# Antibody Fv design against ribosomal protein bL12

The target was large ribosomal subunit protein bL12 from Solidesulfovibrio magneticus.

Target sequence: MSEITKEQVVDFIANMTVLELSQFIKELEEKFGVSAAAPAMGMMMAAPAAGEAAPAEEEKTEFDVILTNAGGNKIAVIKVVRALTGLGLKEAKAKVDELPSSIKEAVSKAEAEDAKKQLEESGATCEIK

Starting Fv, numbered sequentially along each chain: VH: QVQLVQSGAEVKKPGASVKVSCKAFGYISTYNFIHWVRQAPGQGLEWVGWIFLGTGNTRYAQKFQGRVTMTRDTSISTAYMELSRLRSDDTAVYYCARETVDSDYDIDSWGQGTMVTVSS VL: DIQMTQSPSSVSASVGDRVTIACQASQYDDDDFNWYQQRPGKAPQLLIYAASNLQSGVPSRFSGSGSGTDFTLTINSLQPEDFATYYCQQWYGTTMTFGGGTKLEIK

Folding the sequences together gives this model.
């Protein structure tokens, strides 16, 4: 198993003609979906749209807890759902029978993780979204 | 096959707090709800709230919200109800009751009751 | 909160009589409806659950019926041990609500 070192890549590039280098750069741009601006050429190019620089503020503050599987002890899951939600028995049974179902909506991360922990301790499977 | 034994009678002054205990002897599950129900002398039954033993989650009747706290200590199989800022109309027998694990809403055991008297 | 209207508030009857107790909820809820018996100085005990099912150990002279907001408890051929106070109870959401009680007294 051979490794290509940084020095080997530099030597390979250094031995290219200008035409070969231009073609190689074009191939790399296509492979990675980017444009290489050459500052030594004095050309400025606009960065791609700020999609990746989009928001340090995409941190979620509200979460939903979705029950996806009741597991093998449905009665225990129903009791936990009643305890977490305050729902009556008929509505709590529907939440466990009609999966996937929302158990908590628009709650804090801490509340969502606590609810998920309680549900999973009864044998259920749930997701935080 | 559970017996609920409550703490003894209490006499309190208005403005004080009372904490009633309910100890379970026999089988108790983390999936049991313990309900608290009171009965003023000569009056009917009034639900106070519940605690879920597995998580300690509680729900209180709106009338008691802000004055009642229910807790439990699973290591000694004991539930507690604390009622604060007592008034003379809080004089009642306070019962604990267990909701069974085999079905929802079935109460299969009651404590003997704890008389709480609030008088000046 | 829901209200439970239980009638009558008291009944005088003789051993052997048939007694019917009515209970009406102020709001409809499909949750189970229960009846409790309370002897003087004792905690309540479950008598009938889900409107019509007898709790284990309850004599067949007791029966329950009803649905929606209107429920009845019937005691056929009263026995001396049946003189007690009876409460209806409904689960509404996660809360218990009780009727005002019916005191059954010996005539």
């Amino acid at each position: 198993m051979s490794e290509i070192t940084k020095e080997q890549v530099v030597d390979f590039i250094a031995n290219m003609t200008v035409l070969e280098l231009s073609q190689f750069i074009k191939e790399l741009e296509e492979k990675f979906g980017v444009s290489a601006a050459a500052p030594a050429m004095g050309m400025m190019m606009a960065a791609p749209a700020a999609g990746e620089a989009a928001p340090a503020e995409e941190e979620k503050t509200e979460f939903d807890v979705i029950l996806t599987n009741a597991g093998g002890n449905k009665i225990a899951v129903i009791k936990v759902v009643r305890a977490l939600t305050g729902l009556g028995l008929k509505e709590a049974k529907a939440k466990v029978d009609e999966l996937p179902s929302s158990i908590k909506e628009a709650v804090s991360k801490a509340e969502a993780e606590d609810a998920k922990k309680q549900l999973e301790e009864s044998g259920a499977t749930c997701e935080i979204k | 096959q559970v017996q609920l034994v409550q703490s003894g009678a209490e006499v309190k002054k208005p403005g004080a707090s009372v904490k009633v205990s309910c100890k379970a002897f026999g089988y108790i599950s983390t999936y049991n709800f313990i309900h608290w129900v009171r009965q003023a002398p000569g009056q009917g039954l009034e639900w106070v709230g519940w605690i879920f033993l597995g998580t300690g989650n509680t729900r209180y009747a709106q009338k008691f919200q802000g004055r009642v706290t229910m807790t439990r200590d699973t290591s000694i199989s004991t539930a507690y109800m604390e009622l604060s800022r007592l008034r003379s109309d809080d004089t009642a027998v306070y019962y604990c009751a267990r909701e069974t694990v085999d079905s929802d809403y079935d109460i299969d055991s009651w404590g003997q009751g704890t008389m709480v008297t609030v008088s000046s | 909160d829901i209200q439970m209207t239980q009638s009558p508030s008291s009944v005088s009857a003789s051993v052997g009589d048939r007694v019917t107790i009515a209970c009406q909820a102020s709001q409809y809820d499909d949750d189970d409806f229960n009846w409790y018996q309370q002897r003087p100085g004792k905690a309540p005990q479950l008598l009938i659950y889900a409107a019509s099912n007898l709790q284990s150990g309850v004599p067949s002279r007791f029966s329950g019926s009803g649905s929606g907001t209107d429920f009845t408890l019937t005691i056929n051929s009263l026995q001396p041990e049946d003189f007690a106070t009876y409460y209806c109870q409904q689960w509404y959401g996660t809360t218990m609500t009780f009727g005002g009680g019916t005191k059954l007294e010996i005539k």

All structures and binding outcomes here were predicted, and none was measured.

## 1. VH V101Y

VH V101Y was probably a setback for predicted binding. In CDR-H3, valine had only grazed target Ile75 and Lys79, and the larger tyrosine rested against both. However, VH Ser103 and Asp104 lost their polar bonds to target Lys79, which may have outweighed the added packing.

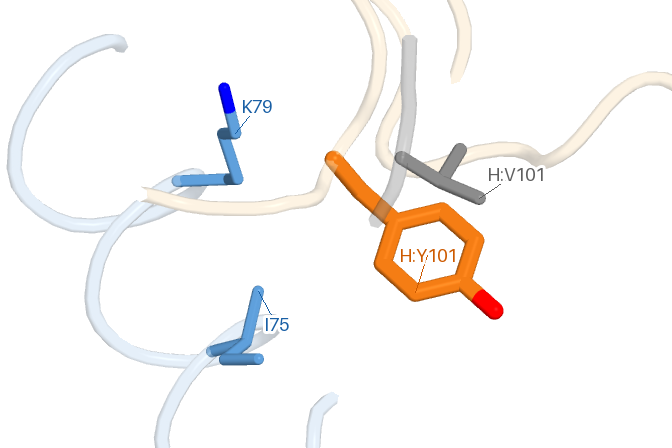
VH V101Y beside target Ile75 and Lys79, with the old side chain gray, the new one orange and target residues blue. In every panel, a dashed line is a polar contact in that particular model; the text counts only contacts that most of the models share.

## 2. VH N57L + V101Y

Compared with the current lead, still the starting Fv, VH N57L + V101Y lost predicted affinity. VH Leu57 in CDR-H2 stayed against target Ala83 but could not reproduce asparagine's hydrogen bond to its backbone. VH Tyr101 bonded to target Asn73, and the same links to target Lys79 disappeared again. Either edit could have contributed.

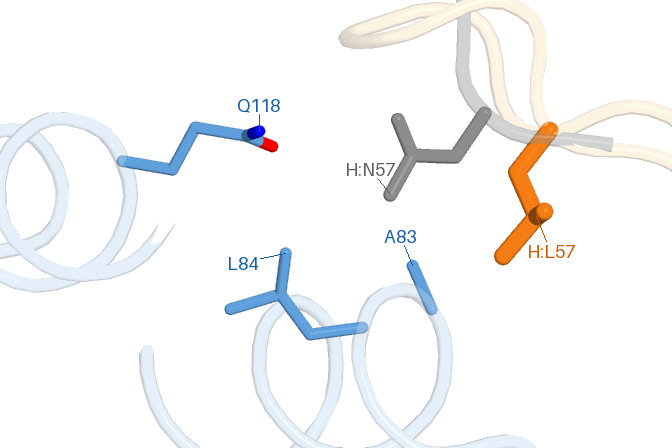
VH N57L with target Ala83, Leu84 and Gln118.

## 3. VH Y31K + N57I

The computed verdict on VH Y31K + N57I was strongly destabilizing for binding. VH Tyr31 in CDR-H1 had covered target Ala76, Val80 and Ser122, a largely nonpolar patch that plausibly suits a ring better than a charged lysine. The other edit removed a hydrogen-bonding amide. No reliable pose emerged to show new contacts.

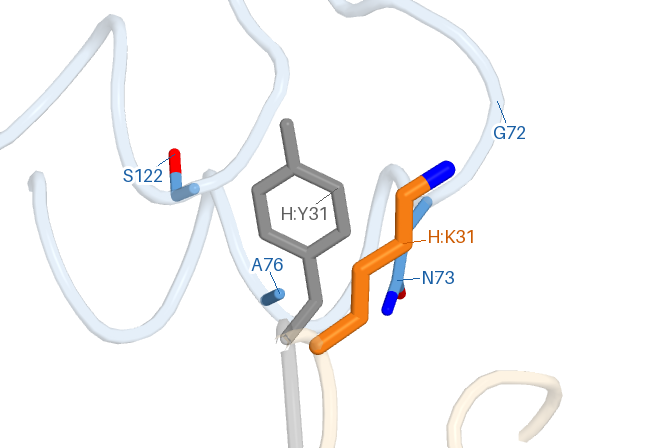
VH Y31K with target Gly72, Asn73, Ala76 and Ser122, the old binder overlaid on the new pose.

## 4. VH F33N + VL T94S

Once VH F33N + VL T94S was introduced, the modelled interaction weakened greatly. VH Phe33 in CDR-H1 had lain across target Lys79, Arg82 and Ala83, whereas asparagine scarcely reached Lys79. VL Ser94 in CDR-L3 kept contact with target Gly86 and added Arg82. The pose shifted, perhaps for lack of the ring's support.

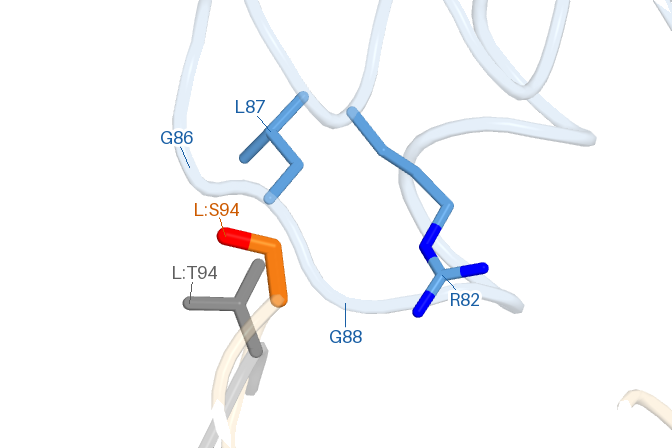
VL T94S with target Arg82, Gly86, Leu87 and Gly88.

## 5. VH F33N + N57I

The prediction for VH F33N + N57I was severely impaired binding. The pair removed both an aromatic contact and a hydrogen bond at target Ala83, a possible cause, although the resulting complex was too uncertain to interpret.

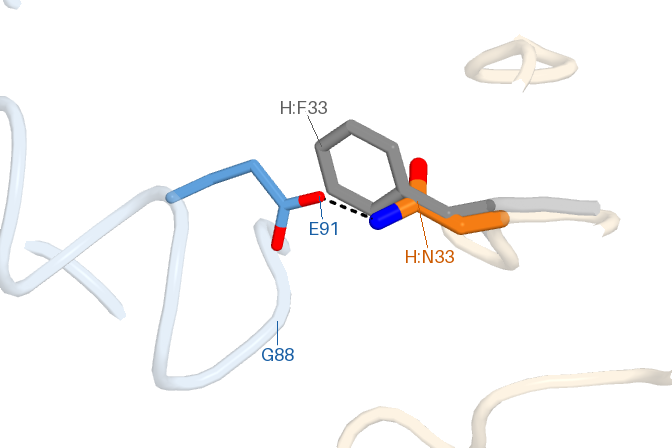
VH F33N with target Gly88 and Glu91, the old binder overlaid on the new pose.

## 6. VH F33E + Y105D

The VH F33E + Y105D variant was expected to bind far less strongly. VH Tyr105 in CDR-H3 had leaned on target Arg82 and Leu89 and bonded to the latter's backbone. Acids might seem suited to this basic surface, but exchanging both rings for them left no dependable pose.

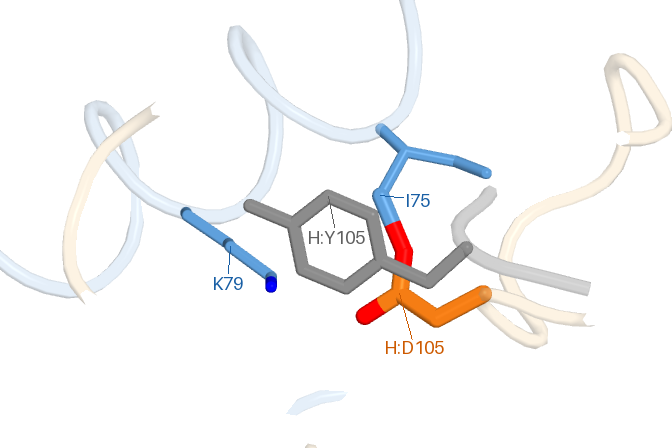
VH Y105D with target Ile75 and Lys79, the old binder overlaid on the new pose.

## 7. VH E99D

Introduced alone, VH E99D was a major setback for predicted binding. VH Glu99 in CDR-H3 had formed salt bridges with target Lys79 and Arg82. Aspartate keeps the charge but is one carbon shorter, suggesting that reach mattered, though no trustworthy pose confirmed this.

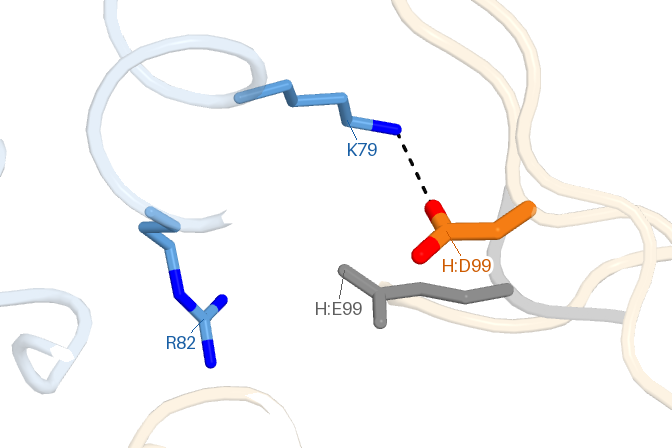
VH E99D with target Lys79 and Arg82.

## 8. VH D102E + VL T94A

Against the current lead, VH D102E + VL T94A gained predicted affinity, and both edits were carried forward. VH Glu102 in CDR-H3 only brushed target Ile75, as aspartate had. VL Ala94 traded threonine's packing against target Gly86 for light contact along the Gly86 to Gly88 loop.

Elsewhere, VH Tyr31 bonded to the backbone of target Ser122, and VH Asp104 switched its salt bridging from target Lys79 and Arg82 to Lys93. The benefit may have been indirect, and neither edit was tested alone.

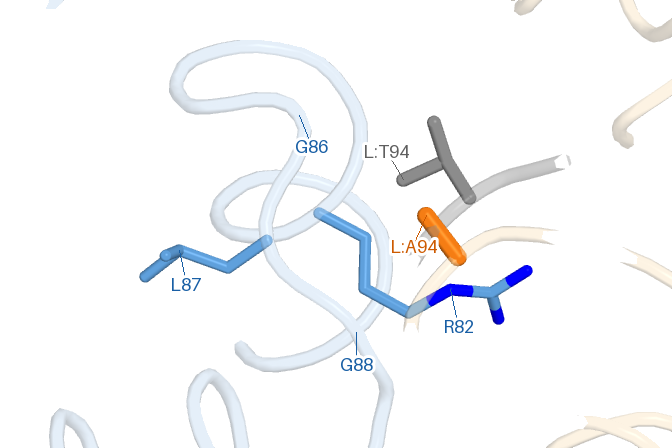
VL T94A with target Arg82, Gly86, Leu87 and Gly88.

## 9. VH N57I + VL D32W

The computed verdict on VH N57I + VL D32W was roughly neutral, so the current lead stayed. VH Ile57 gave up the hydrogen bond to target Ala83 but reached Leu84. In CDR-L1, where aspartate had hardly met target Leu89, tryptophan lay against Leu89 and Lys93. Added packing may have balanced the lost bonds.

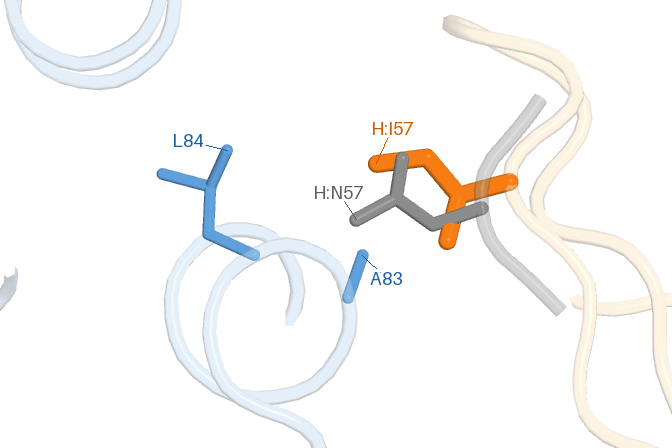
VH N57I with target Ala83 and Leu84.

## 10. VH E99Y

With VH E99Y in place, the modelled interaction weakened. A hydrogen bond to target Arg82 replaced the salt bridges to Lys79 and Arg82, and the Fv docked differently. Together with the aspartate result, this suggested that the position needed both charge and length.

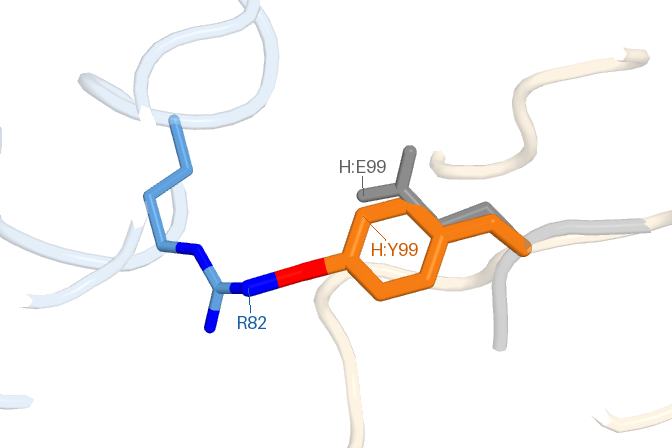
VH E99Y with target Arg82, the old binder overlaid on the new pose.

## 11. VH F33Y + S103I

Predictions for VH F33Y + S103I indicated that binding was probably impaired. VH Tyr33 added hydrogen bonds to the backbone of target Lys79 and Ala83 but stopped packing against Ala83, as did VH Trp50. In CDR-H3, VH Ile103 exchanged serine's backbone bond to target Lys79 for contact with Ile75, Ile78, Leu89 and Lys93. A poorer fit around target Ala83 may have outweighed those gains.

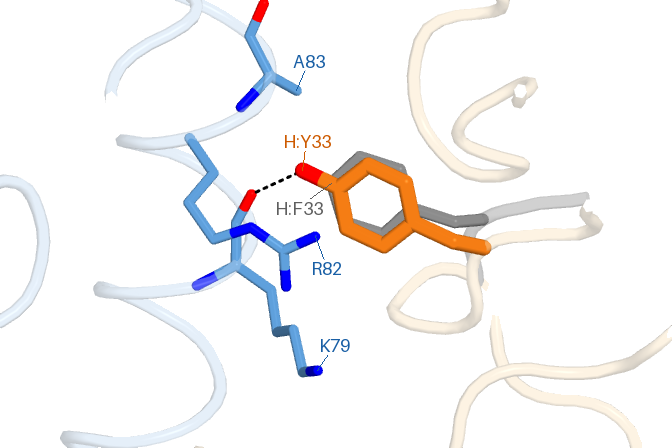
VH F33Y with target Lys79, Arg82 and Ala83.

## 12. VH Y105I

The VH Y105I variant was predicted to bind more strongly and became the current lead. Isoleucine kept tyrosine's packing against target Arg82 and Leu89 without the hydrogen bond, while VL Ala94 settled against target Gly86. Nonpolar contact apparently sufficed here, though the contacts did not clearly explain the gain.

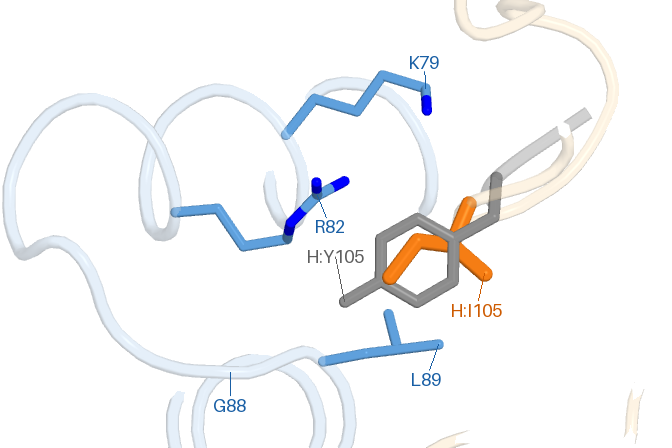
VH Y105I with target Lys79, Arg82, Gly88 and Leu89.

## 13. VL G93M

VL G93M was a large setback for predicted binding. The CDR-L3 glycine had skimmed target Gly86 through Leu89, whereas methionine found no lasting contact. VH Tyr31 also lost its hold on target Glu121 and Ser122. Glycine's small size or backbone freedom may have let the two loops approach each other.

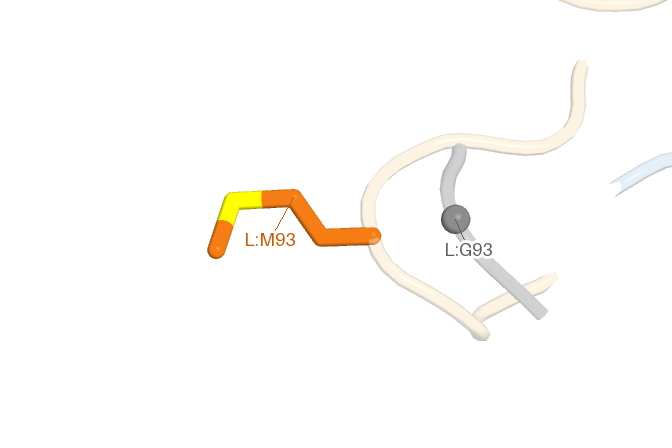
VL G93M, the old binder overlaid on the new pose, with no target residue near enough to draw.

## 14. VH S103F + VL A94Q

Relative to the current lead, VH S103F + VL A94Q showed little change in predicted affinity and was not kept. VH Phe103 lost the backbone bond to target Lys79 but met Ile75, Ile78 and Lys93. VL Gln94 bonded to the backbone of target Thr85, replacing alanine's backbone bond with Gly86. These exchanges may have cancelled out.

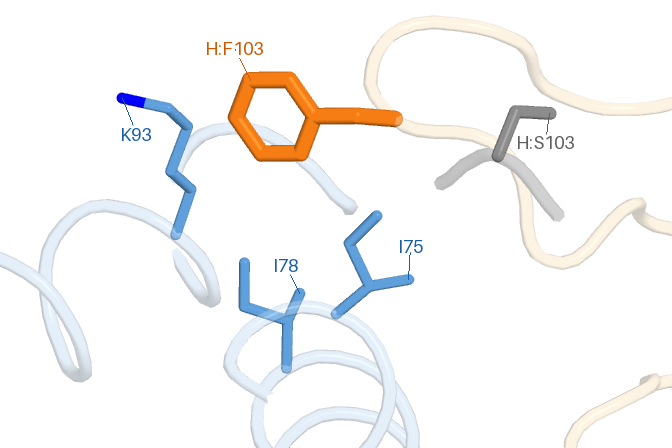
VH S103F with target Ile75, Ile78 and Lys93.

## 15. VL A94L

VL A94L was computed to be strongly destabilizing for binding. Leucine preserved alanine's packing and backbone bond with target Gly86, so local contacts did not explain the drop. Farther away, VH Trp50 left target Ala83 and VH Asp104 lost its backbone bond to target Arg82, while CDR-L1 gained contacts.

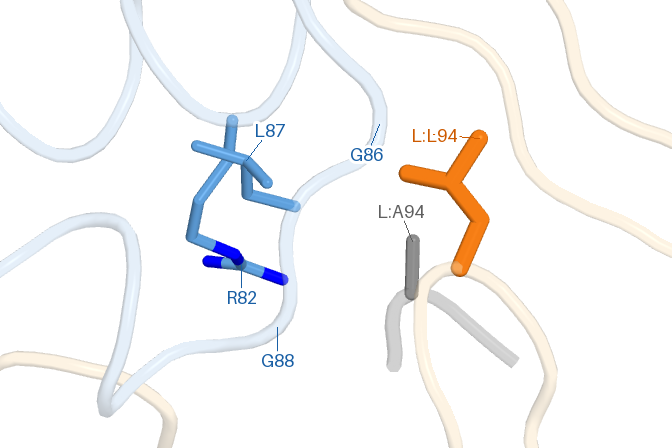
VL A94L with target Arg82, Gly86, Leu87 and Gly88.

## 16. VH I105D + VL D31Q

After VH I105D + VL D31Q, the modelled interaction persisted about unaltered, and the current lead stayed. VH Asp105 kept packing against target Leu89 but not Arg82. In CDR-L1, VL Gln31 touched target Lys90 and bonded to its backbone, where aspartate had lacked a stable partner. One edit may have compensated for the other.

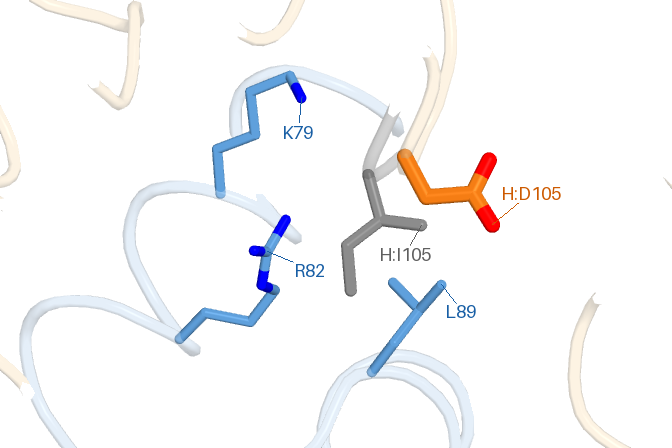
VH I105D with target Lys79, Arg82 and Leu89.

## 17. VH D104Q + I105Y

The prediction for VH D104Q + I105Y was slightly improved binding, and the pair was kept. In CDR-H3, VH Asp104 had made a salt bridge to target Lys93 and backbone bonds to Lys79 and Arg82. The longer, neutral glutamine instead bonded to target Arg82 and the Ile75 backbone while resting against Ile78 and Leu89. The restored VH Tyr105 regained its bond to the backbone of target Leu89. Glutamine's reach may have helped, but the edits were tested only together.

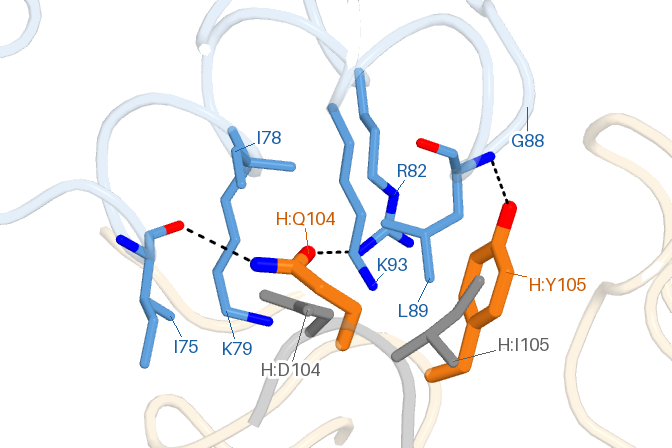
VH D104Q + I105Y with target Ile75, Ile78, Lys79, Arg82, Gly88, Leu89 and Lys93.

## Final design

Variant 17 was the best overall, differing from the start by VH D102E + VH D104Q + VL T94A. Its predicted binding was far better than that of the starting Fv, with moderate confidence in the interface.

Final sequence: VH: QVQLVQSGAEVKKPGASVKVSCKAFGYISTYNFIHWVRQAPGQGLEWVGWIFLGTGNTRYAQKFQGRVTMTRDTSISTAYMELSRLRSDDTAVYYCARETVESQYDIDSWGQGTMVTVSS VL: DIQMTQSPSSVSASVGDRVTIACQASQYDDDDFNWYQQRPGKAPQLLIYAASNLQSGVPSRFSGSGSGTDFTLTINSLQPEDFATYYCQQWYGATMTFGGGTKLEIK

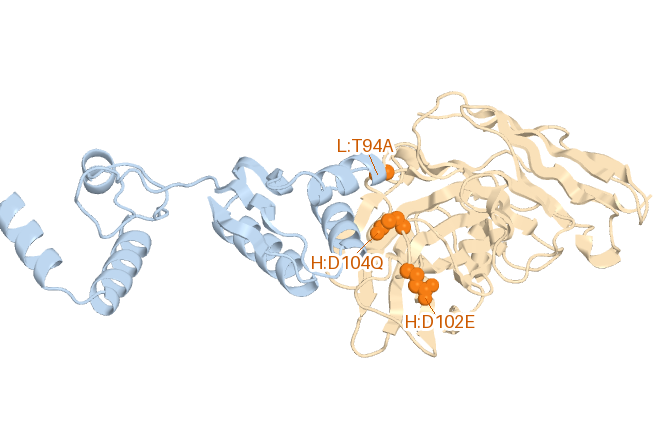
The final complex, with the target pale blue, the binder pale orange and side chains that differ from the start as orange spheres.

## What this target wants from a binder

The predictions favored glutamate at VH 99, with the charge and length to pair with target Lys79 and Arg82. Around it, the aromatic VH Tyr31, Phe33, Trp50 and Phe52 covered the target helix from Ala76 to Ala83, although the first two were edited only in combinations and the others never. Backbone bonds from VH Thr100 and Ser103 also held target Lys79.

Near target Leu89, the best combination was VH Gln104 with Tyr105, while isoleucine was preferred at VH 105 beside Asp104. Facing the target loop at Gly86, the predictions favored the small VL Gly93 and Ala94, though VL Gln94 was tolerated in a paired edit.

The clearest things to avoid were shortening or neutralizing VH Glu99, methionine at VL 93 and leucine at VL 94. Variants that removed the ring at VH 31 or 33 also fared badly. Extra hydrophobic bulk at VH 57, 101 or 103 brought no predicted gain in any variant that carried it.